# Tuning a minibinder against pyrroline-5-carboxylate reductase

The binder covers a surface of Bacillales pyrroline-5-carboxylate reductase built from helices, loops and a short stretch of strand, where glycines and nonpolar side chains lie among lysines and glutamates.

Target sequence: MSINKKHVLFIGAGRMAQALIKGLDKNEFAILVGNNGNEQRLRDIKETFNVEITTHWSQEIHKMDIIILALPPESHEDILAKLSETISGQIVITVAAGIDPTYLESRLPKGTPVAWVMPNTAAKLGKSMTLYALGQHVNQELQEWIEGLICGIGEFEKVTEQQIHELTAVTSSAPAFIYRVAEALEKITLRSGVSKAQARKLVANMIAGSAEMLKTNVAPAELAGEVATPGGSTAAGLEVLDTNHLDDLLINAIEACRQKAMVQE

Starting minibinder, 74 residues: MSGLTPEERRRLIAELQDAIRSLNSGAGHARHKAKRGEREGEDPEAIERLYEKAERLEEAAEAVAAILEEVKRQ

Here is the predicted structure of the unmutated complex.
């Protein structure tokens, strides 16, 4: 059973490129990796992932269906200028923070299909919550190609360009907030004299089970109410969080992430 | 297997973690193919088999995760 593979060029070989590559179905995608001149990293990628590499990615553009930019945001202006000289209908996708479809379209030939894809760090375990936003020239077939590129790293949601700017802090930064909560809980369990391994087991599995409960589509407030009987110990703990304005703290943390991202654009 | 060297244990843990990732990735691809088949009007039985495959792969990932936790406790 032969299928016509889509040819994918990754420009950039960092951690996000590697997570995407690990998640790709090699029966559907032929993978080529280039970067901006780090030959040793390319050789390491070839050995680790068994993919093709190139030191001259600009010479390969005409062979590609999909171009993925996995470089820092500040590299995009120069890379897009080079792409604009050779691209002819390939879809251009970036995973860089703050590089939206409007920016991509303004730097590429008129009519170029573009997308902005934002996985989170759980992509390396195949558990990303990925957001993506489409440019004006992405039809249903090309949207299916994008989804084929990311379905192997976890869940995904199509959002508007405005929404992805607003929501990235929730899906990409808030995991760090969860890890900070876990750290605090581990310190508490260590006071009971358990080992570091026991503390990690207790906290990590509690969080994992709680996440699975959320995926049953029961409202978080209802789930909390099932644990917190009136007048009980859990209710007392929730009162502390409420009187110390947990919601405002999270709102302010998210806003700080958004303000920082806007300055860096 | 209480006779694993520290290096052998680290390697086993890494292999189990990669197996979990691979199983979850396969489930993602199966669900994607099923959803595409729904949009394109493919055979309902073929679509259901893809959803069943995704569920089996997810269950396998959970089983491997349980083994991983047992290895970490040793």
């Amino acid at each position: 059973m032969s299928i016509n593979k889509k040819h994918v060029l990754f420009i950039g070989a960092g951690r996000m490129a590697q997570a995407l590559i690990k998640g790709l179905d090699k029966n559907e995608f032929a993978i080529l990796v280039g970067n901006n001149g780090n030959e040793q990293r390319l050789r390491d990628i070839k050995e680790t992932f068994n993919v093709e590499i190139t030191t001259h990615w600009s010479q390969e553009i005409h062979k590609m269906d999909i171009i993925i930019l996995a470089l820092p945001p500040e590299s995009h202006e120069d890379i897009l200028a080079k792409l604009s000289e050779t691209i002819s209908g390939q879809i251009v996708i970036t995973v860089a923070a703050g590089i939206d479809p409007t920016y991509l379209e303004s730097r590429l030939p008129k009519g170029t299909p573009v997308a902005w894809v934002m996985p989170n760090t759980a992509a390396k375990l195949g558990k990303s919550m990925t957001l993506y936003a489409l440019g004006q020239h992405v039809n249903q077939e090309l949207q299916e190609w994008i989804e084929g590129l990311i379905c192997g790293i976890g869940e995904f949601e199509k959002v508007t360009e405005q929404q992805i700017h607003e929501l990235t802090a929730v899906t990409s930064s808030a995991p760090a907030f969860i890890y900070r909560v876990a750290e605090a809980l581990e310190k508490i369990t260590l006071r009971s004299g358990v080992s570091k391994a026991q503390a990690r087991k207790l906290v990590a599995n509690m969080i994992a089970g709680s996440a699975e409960m959320l995926k049953t589509n029961v409202a978080p407030a209802e789930l909390a109410g099932e644990v917190a009987t009136p007048g009980g110990s859990t209710a007392a703990g929730l009162e502390v969080l409420d009187t110390n304005h947990l919601d405002d703290l999270l709102i302010n943390a998210i806003e700080a992430c958004r303000q920082k991202a806007m300055v860096q654009e | 297997m209480s006779g694993l060297t520290p290096e052998e244990r680290r390697r086993l843990i890494a292999e189990l973690q990669d197996a979990i990732r691979s199983l979850n990735s396969g489930a993602g691809h199966a669900r994607h193919k099923a959803k595409r088949g729904e949009r394109e009007g493919e055979d309902p039985e073929a679509i259901e088999r893809l959803y069943e495959k995704a569920e089996r792969l997810e269950e396998a990932a959970e089983a491997v995760a349980a083994i991983l936790e047992e290895v970490k406790r040793q």

The binder's first helix makes most of the contacts, around target K22, L125 and G152, while its second reaches target K201. All structures and binding outcomes here are computer predictions rather than measurements. Each design is built on the best design so far and compared with it, and mutations carry forward only from designs that outperform it.

## Design 1: R21E

Binder R21, in the first helix, rests against target K22, K124 and L125 and hydrogen-bonds to the backbone of K22, close to that lysine's positive charge. With glutamate here, the design underperforms the start in silico.

No reliable bound structure emerges. Reversing the charge should remove the repulsion, but the shorter side chain may give up useful packing.

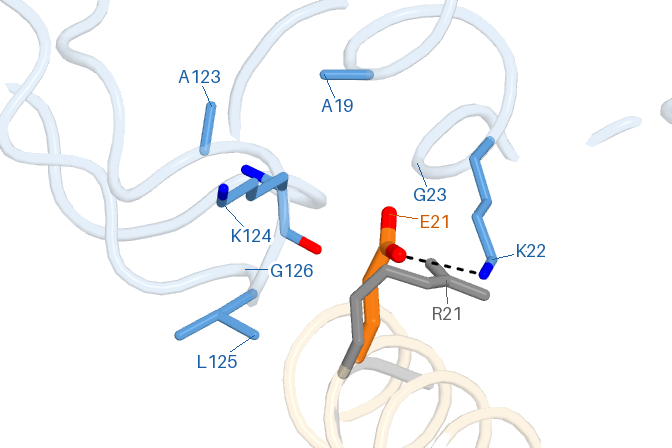
R21E near target K22, K124 and L125, with the old side chain gray, the new one orange and target residues blue. The close-ups each come from a single predicted structure, whose polar contacts are dashed; the description keeps to bonds found in a majority of the models.

## Design 2: H29F, H32W, R39Q

Along the first helix, H29 and H32 hydrogen-bond to the target backbone at G23 and E144 respectively, and both touch target C151. Binder R39 forms a salt bridge with E144. Replacing all three gives a design that underperforms by a wide margin.

The model cannot place it with confidence. Lost polar contacts or added bulk could be responsible, and no single mutation can be blamed.

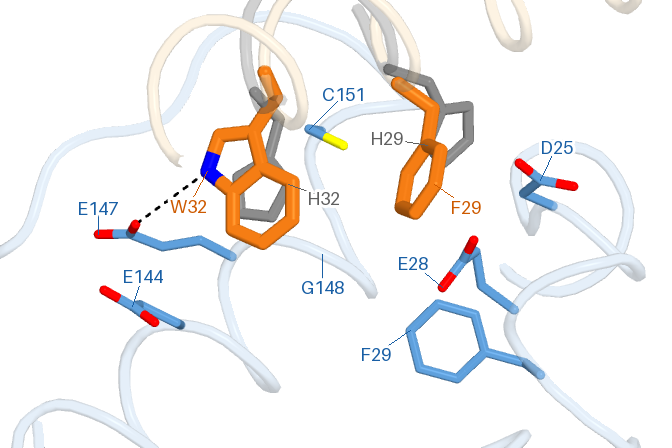
H29F and H32W near target D25, E144 and C151.

## Design 3: S25M

S25, in the first helix, hydrogen-bonds to the backbone of target G23 and G152. The methionine variant underperforms in silico.

Its placement is uncertain. Glycines leave their backbone accessible, which probably suits a small hydroxyl better than a long nonpolar chain.

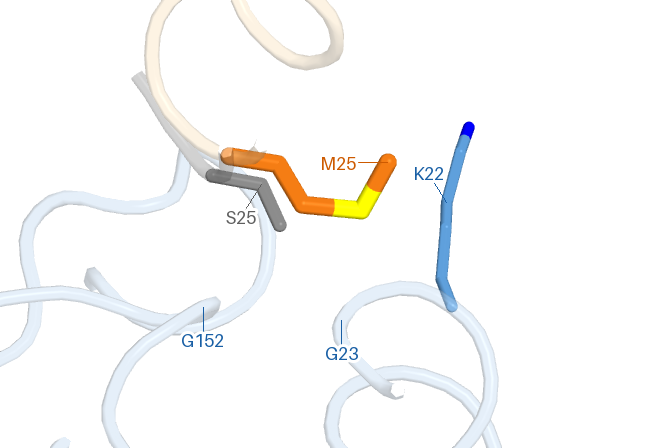
S25M beside target K22, G23 and G152.

## Design 4: R21F

Phenylalanine replaces the binder arginine that lies against target K22, K124 and L125. This design outperforms the start in silico, and R21F carries forward.

The ring keeps those neighbors and adds target G23 and G126, while binder R31 gains a salt bridge to target E155. A flat, uncharged group likely fits the leucine and the lysines' hydrocarbon stems without arginine's repulsion.

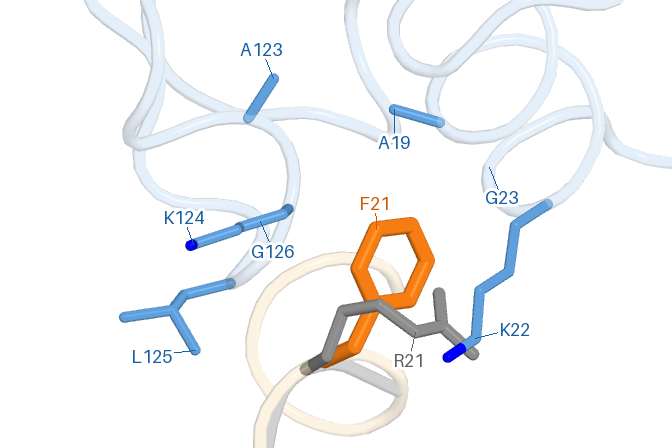
R21F among target K22, G23, K124, L125 and G126.

## Design 5: G28W

G28, in the first helix, only grazes target C151. With tryptophan in its place, the design heavily underperforms the best design so far.

Its contacts cannot be assigned reliably. The helix probably runs too close to the target here to admit a large ring.

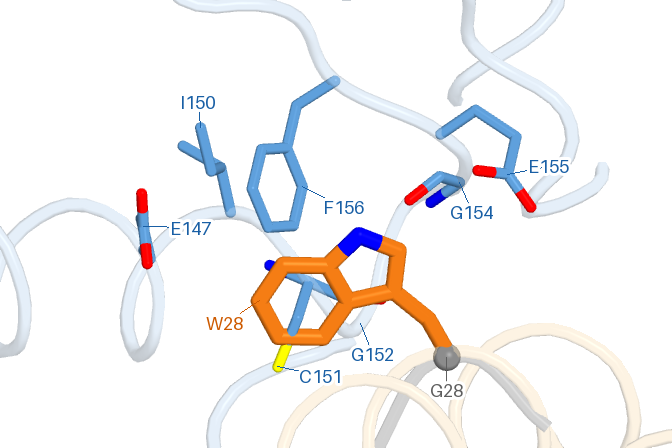
G28W laid onto the earlier design's pose, near target C151, G152 and E155.

## Design 6: E69Q

E69, in the second helix, has no consistent contact with the target. Glutamine outperforms it in silico and is kept.

Q69 brushes target K201, A204 and N205, and binder I20 now meets target L125. These modest changes do not clearly explain the gain.

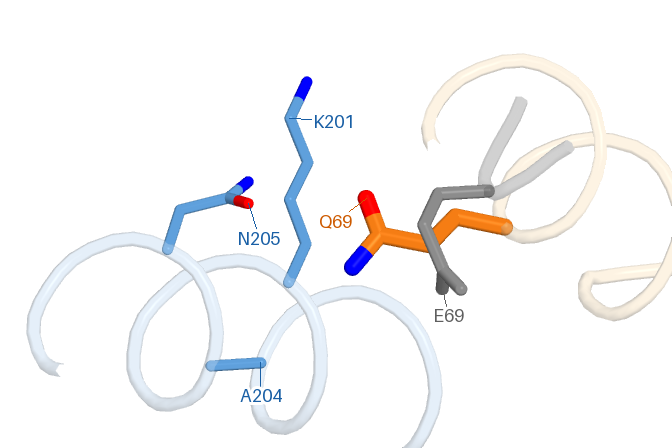
E69Q near target K201, A204 and N205.

## Design 7: S22D, K35R, R73A

S22 and K35, in the first helix, lack steady target partners, while R73, at the end of the second, leans on target A197. The combination outperforms design 6 in silico, and all three mutations carry forward.

Binder R35 forms a salt bridge with target E155, while D22 and A73 lightly touch target K22 and A197 respectively. Binder E58 no longer sits near the like charge of E155, though H32 loses target G148. Better charge pairing may explain the gain, but the mutations' contributions cannot be separated.

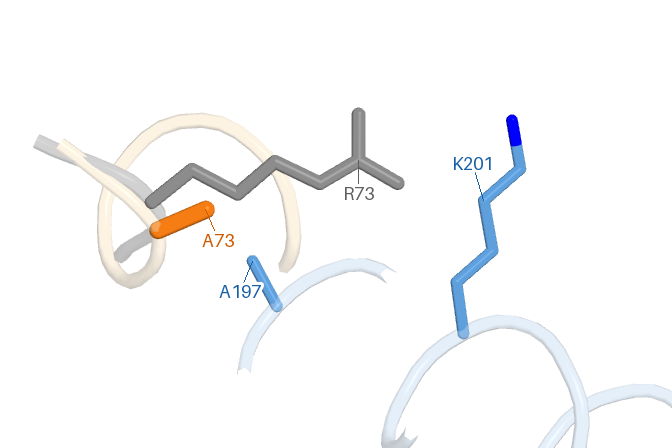
R73A near target A197 and K201.

## Design 8: H29Y

Binder H29 hydrogen-bonds to the backbone of target G23 and lies against D25, C151 and G152. Tyrosine underperforms histidine in silico.

Y29 preserves these contacts and adds hydrogen bonds to the backbone of target D25 and G148, so the contacts do not explain the loss. The larger ring may fit less comfortably.

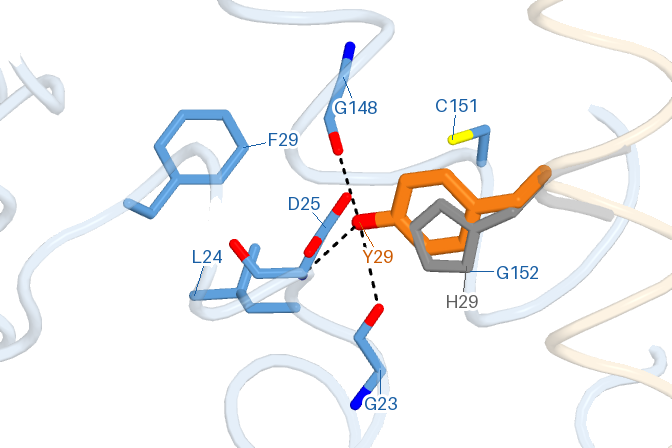
H29Y among target G23, D25, G148 and C151.

## Design 9: F21I, G28S, H32E

Binder F21 now covers target K22, G23, K124, L125, G126 and I153. Further along the helix, G28 skims target C151, and H32 contacts E147 and C151. The triple mutant underperforms severely.

No trustworthy complex is predicted. Possible causes include losing the aromatic ring, crowding at position 28 and placing a negative charge beside target E147.

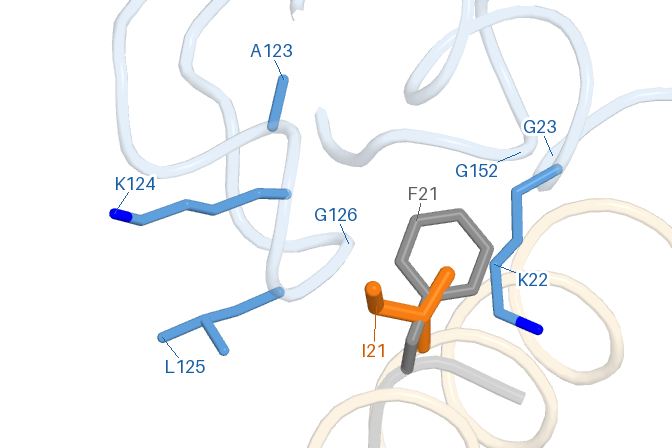
F21I near target K22, G23, L125 and G126.

## Design 10: A73V

A73, near the binder's C-terminus, makes only glancing contact with target A197. Valine performs about the same in silico, so alanine stays.

V73 sits more fully against A197, while binder F21 loses contact with target K124. The changes may offset each other, or this position may matter little.

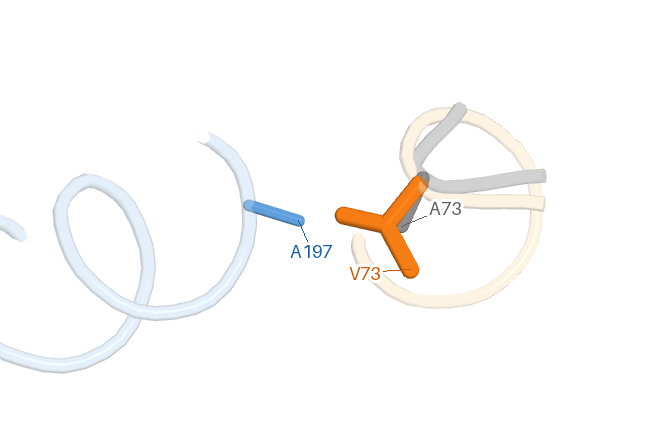
A73V beside target A197.

## Design 11: F21L, H32T, R39N

In the first helix, F21 covers the patch around target L125, H32 touches target E147 and C151, and R39 pairs with target E144. This design underperforms by a large margin in silico.

L21 reaches only target K22, K124 and L125, T32 keeps only C151, and N39 has no steady partner. Binder D18, R31 and E58 also lose salt bridges, although D22 gains one with target K22 and R36 bonds to the E144 backbone. The interface probably suffers from thinning at several places at once.

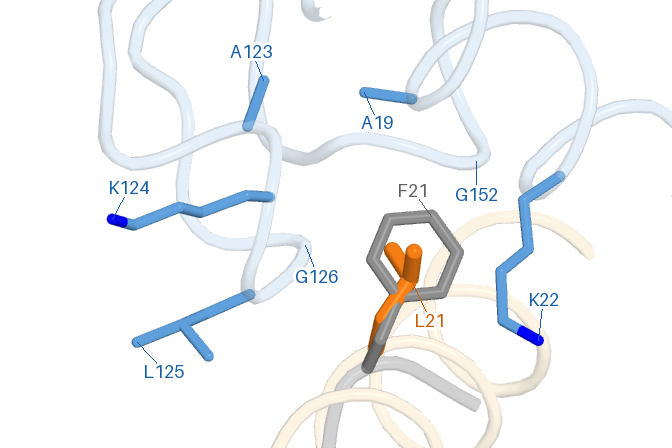
F21L near target K22, K124 and L125.

## Design 12: D18W

D18, in the first helix, forms a salt bridge with target K22. The tryptophan variant comes out roughly level with the best design so far and is not kept.

W18 lies against target K22, T48 and F49, while binder F21 loses target K124. New nonpolar contact may make up for the lost charge pair.

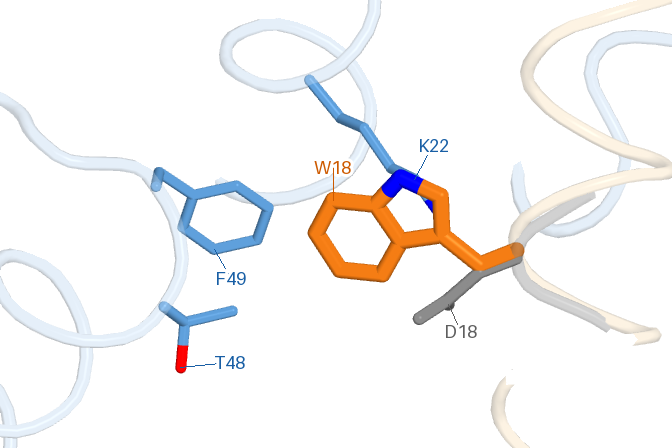
D18W beside target K22, T48 and F49.

## Design 13: E58D, Q69K, A73V

In the second helix, E58 forms a salt bridge with target K127, Q69 rests on K201, and A73 grazes A197. In silico, the resulting design greatly underperforms.

D58 and V73 hold no steady contacts, and K69 hydrogen-bonds to target N205. Binder I20 and F21 lose target L125 and I153 respectively, though R39 gains a salt bridge to E147. Since A73V alone changes little, suspicion falls on the shorter acid at position 58, the positive charge near target K201, or both.

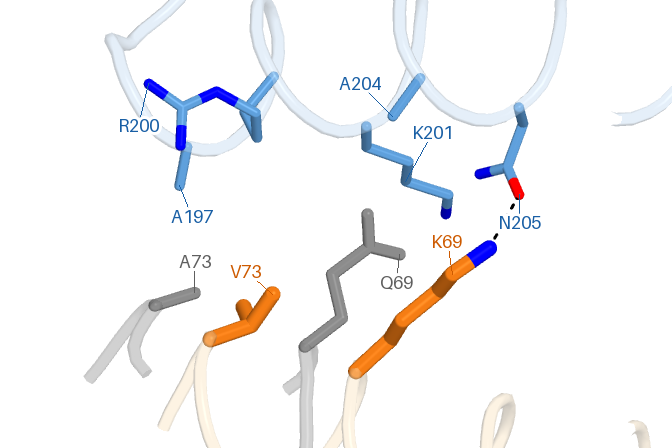
Q69K and A73V near target A197, K201 and N205.

## Design 14: F21M, H29F, A73I

Binder F21 spans the patch around target L125, H29 bonds to the backbone of target G23, and A73 just reaches A197. Together, the replacements underperform in silico.

M21 retains only target K22, K124 and L125. Binder F29 touches G23 without the hydrogen bond, and I73 contacts target A197 and K201. Among other shifts, binder R31 loses its salt bridge to E155, and D22 replaces D18 as the partner of target K22. Losses along the first helix may outweigh the added packing.

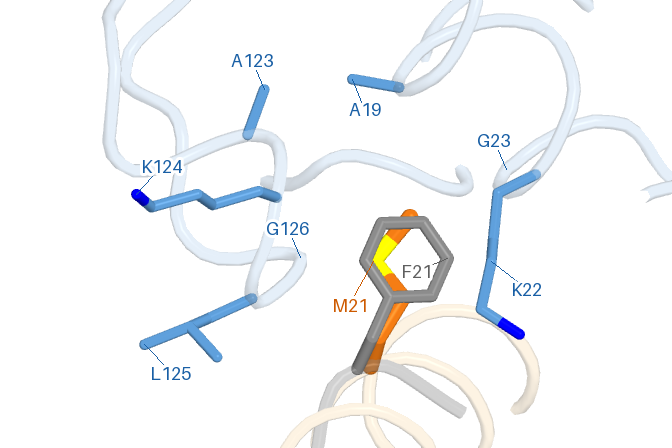
F21M near target K22, K124 and L125.

## Design 15: R36K

R36, in the first helix, forms a salt bridge with target E144. Lysine roughly matches arginine in silico and is not carried forward.

K36 has no lasting target contact. The bridge may be dispensable because binder R39 also pairs with E144.

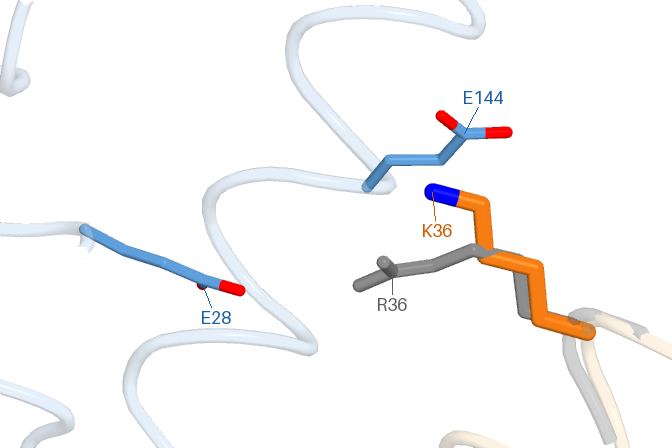
R36K near target E28 and E144.

## What this target wants from a binder

The best overall is design 7, which carries R21F, S22D, K35R, E69Q and R73A and far outperforms the start in silico, with a confidently predicted interface.

Final sequence: MSGLTPEERRRLIAELQDAIFDLNSGAGHARHKARRGEREGEDPEAIERLYEKAERLEEAAEAVAAILQEVKAQ

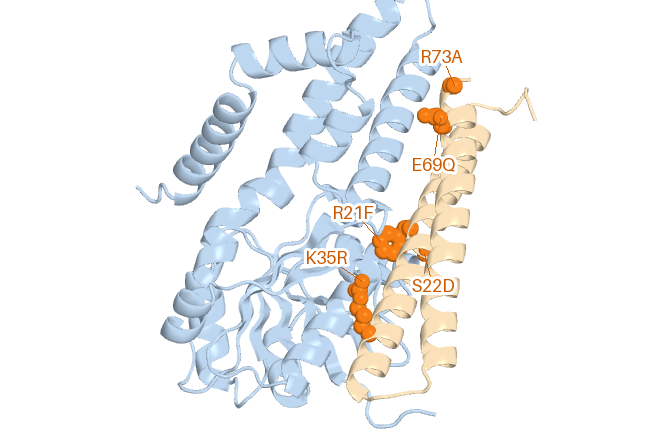
The final complex, with the target pale blue, the binder pale orange and side chains that differ from the start as orange spheres.

The predictions favor an interface carried by the binder's first helix, with phenylalanine at position 21 spread over the patch around target K22, G23 and L125. Glutamate and arginine both do worse there. Designs with isoleucine, leucine or methionine also underperform, though each contains other mutations. Near target G23, C151 and G152, the predictions favor serine at binder position 25, glycine at 28 and histidine at 29, and disfavor the bulkier replacements tried. Histidine at 32 also seems worth keeping, although it is never changed alone.

Around this core, the favored design pairs binder R31 and R35 with target E155, R36 and R39 with E144, and E58 with K127, and puts neutral glutamine at position 69 beside target K201. Binder positions 18, 36 and 73 tolerate the single mutations tried. The models argue most strongly against crowding position 28 and against removing several established contacts together.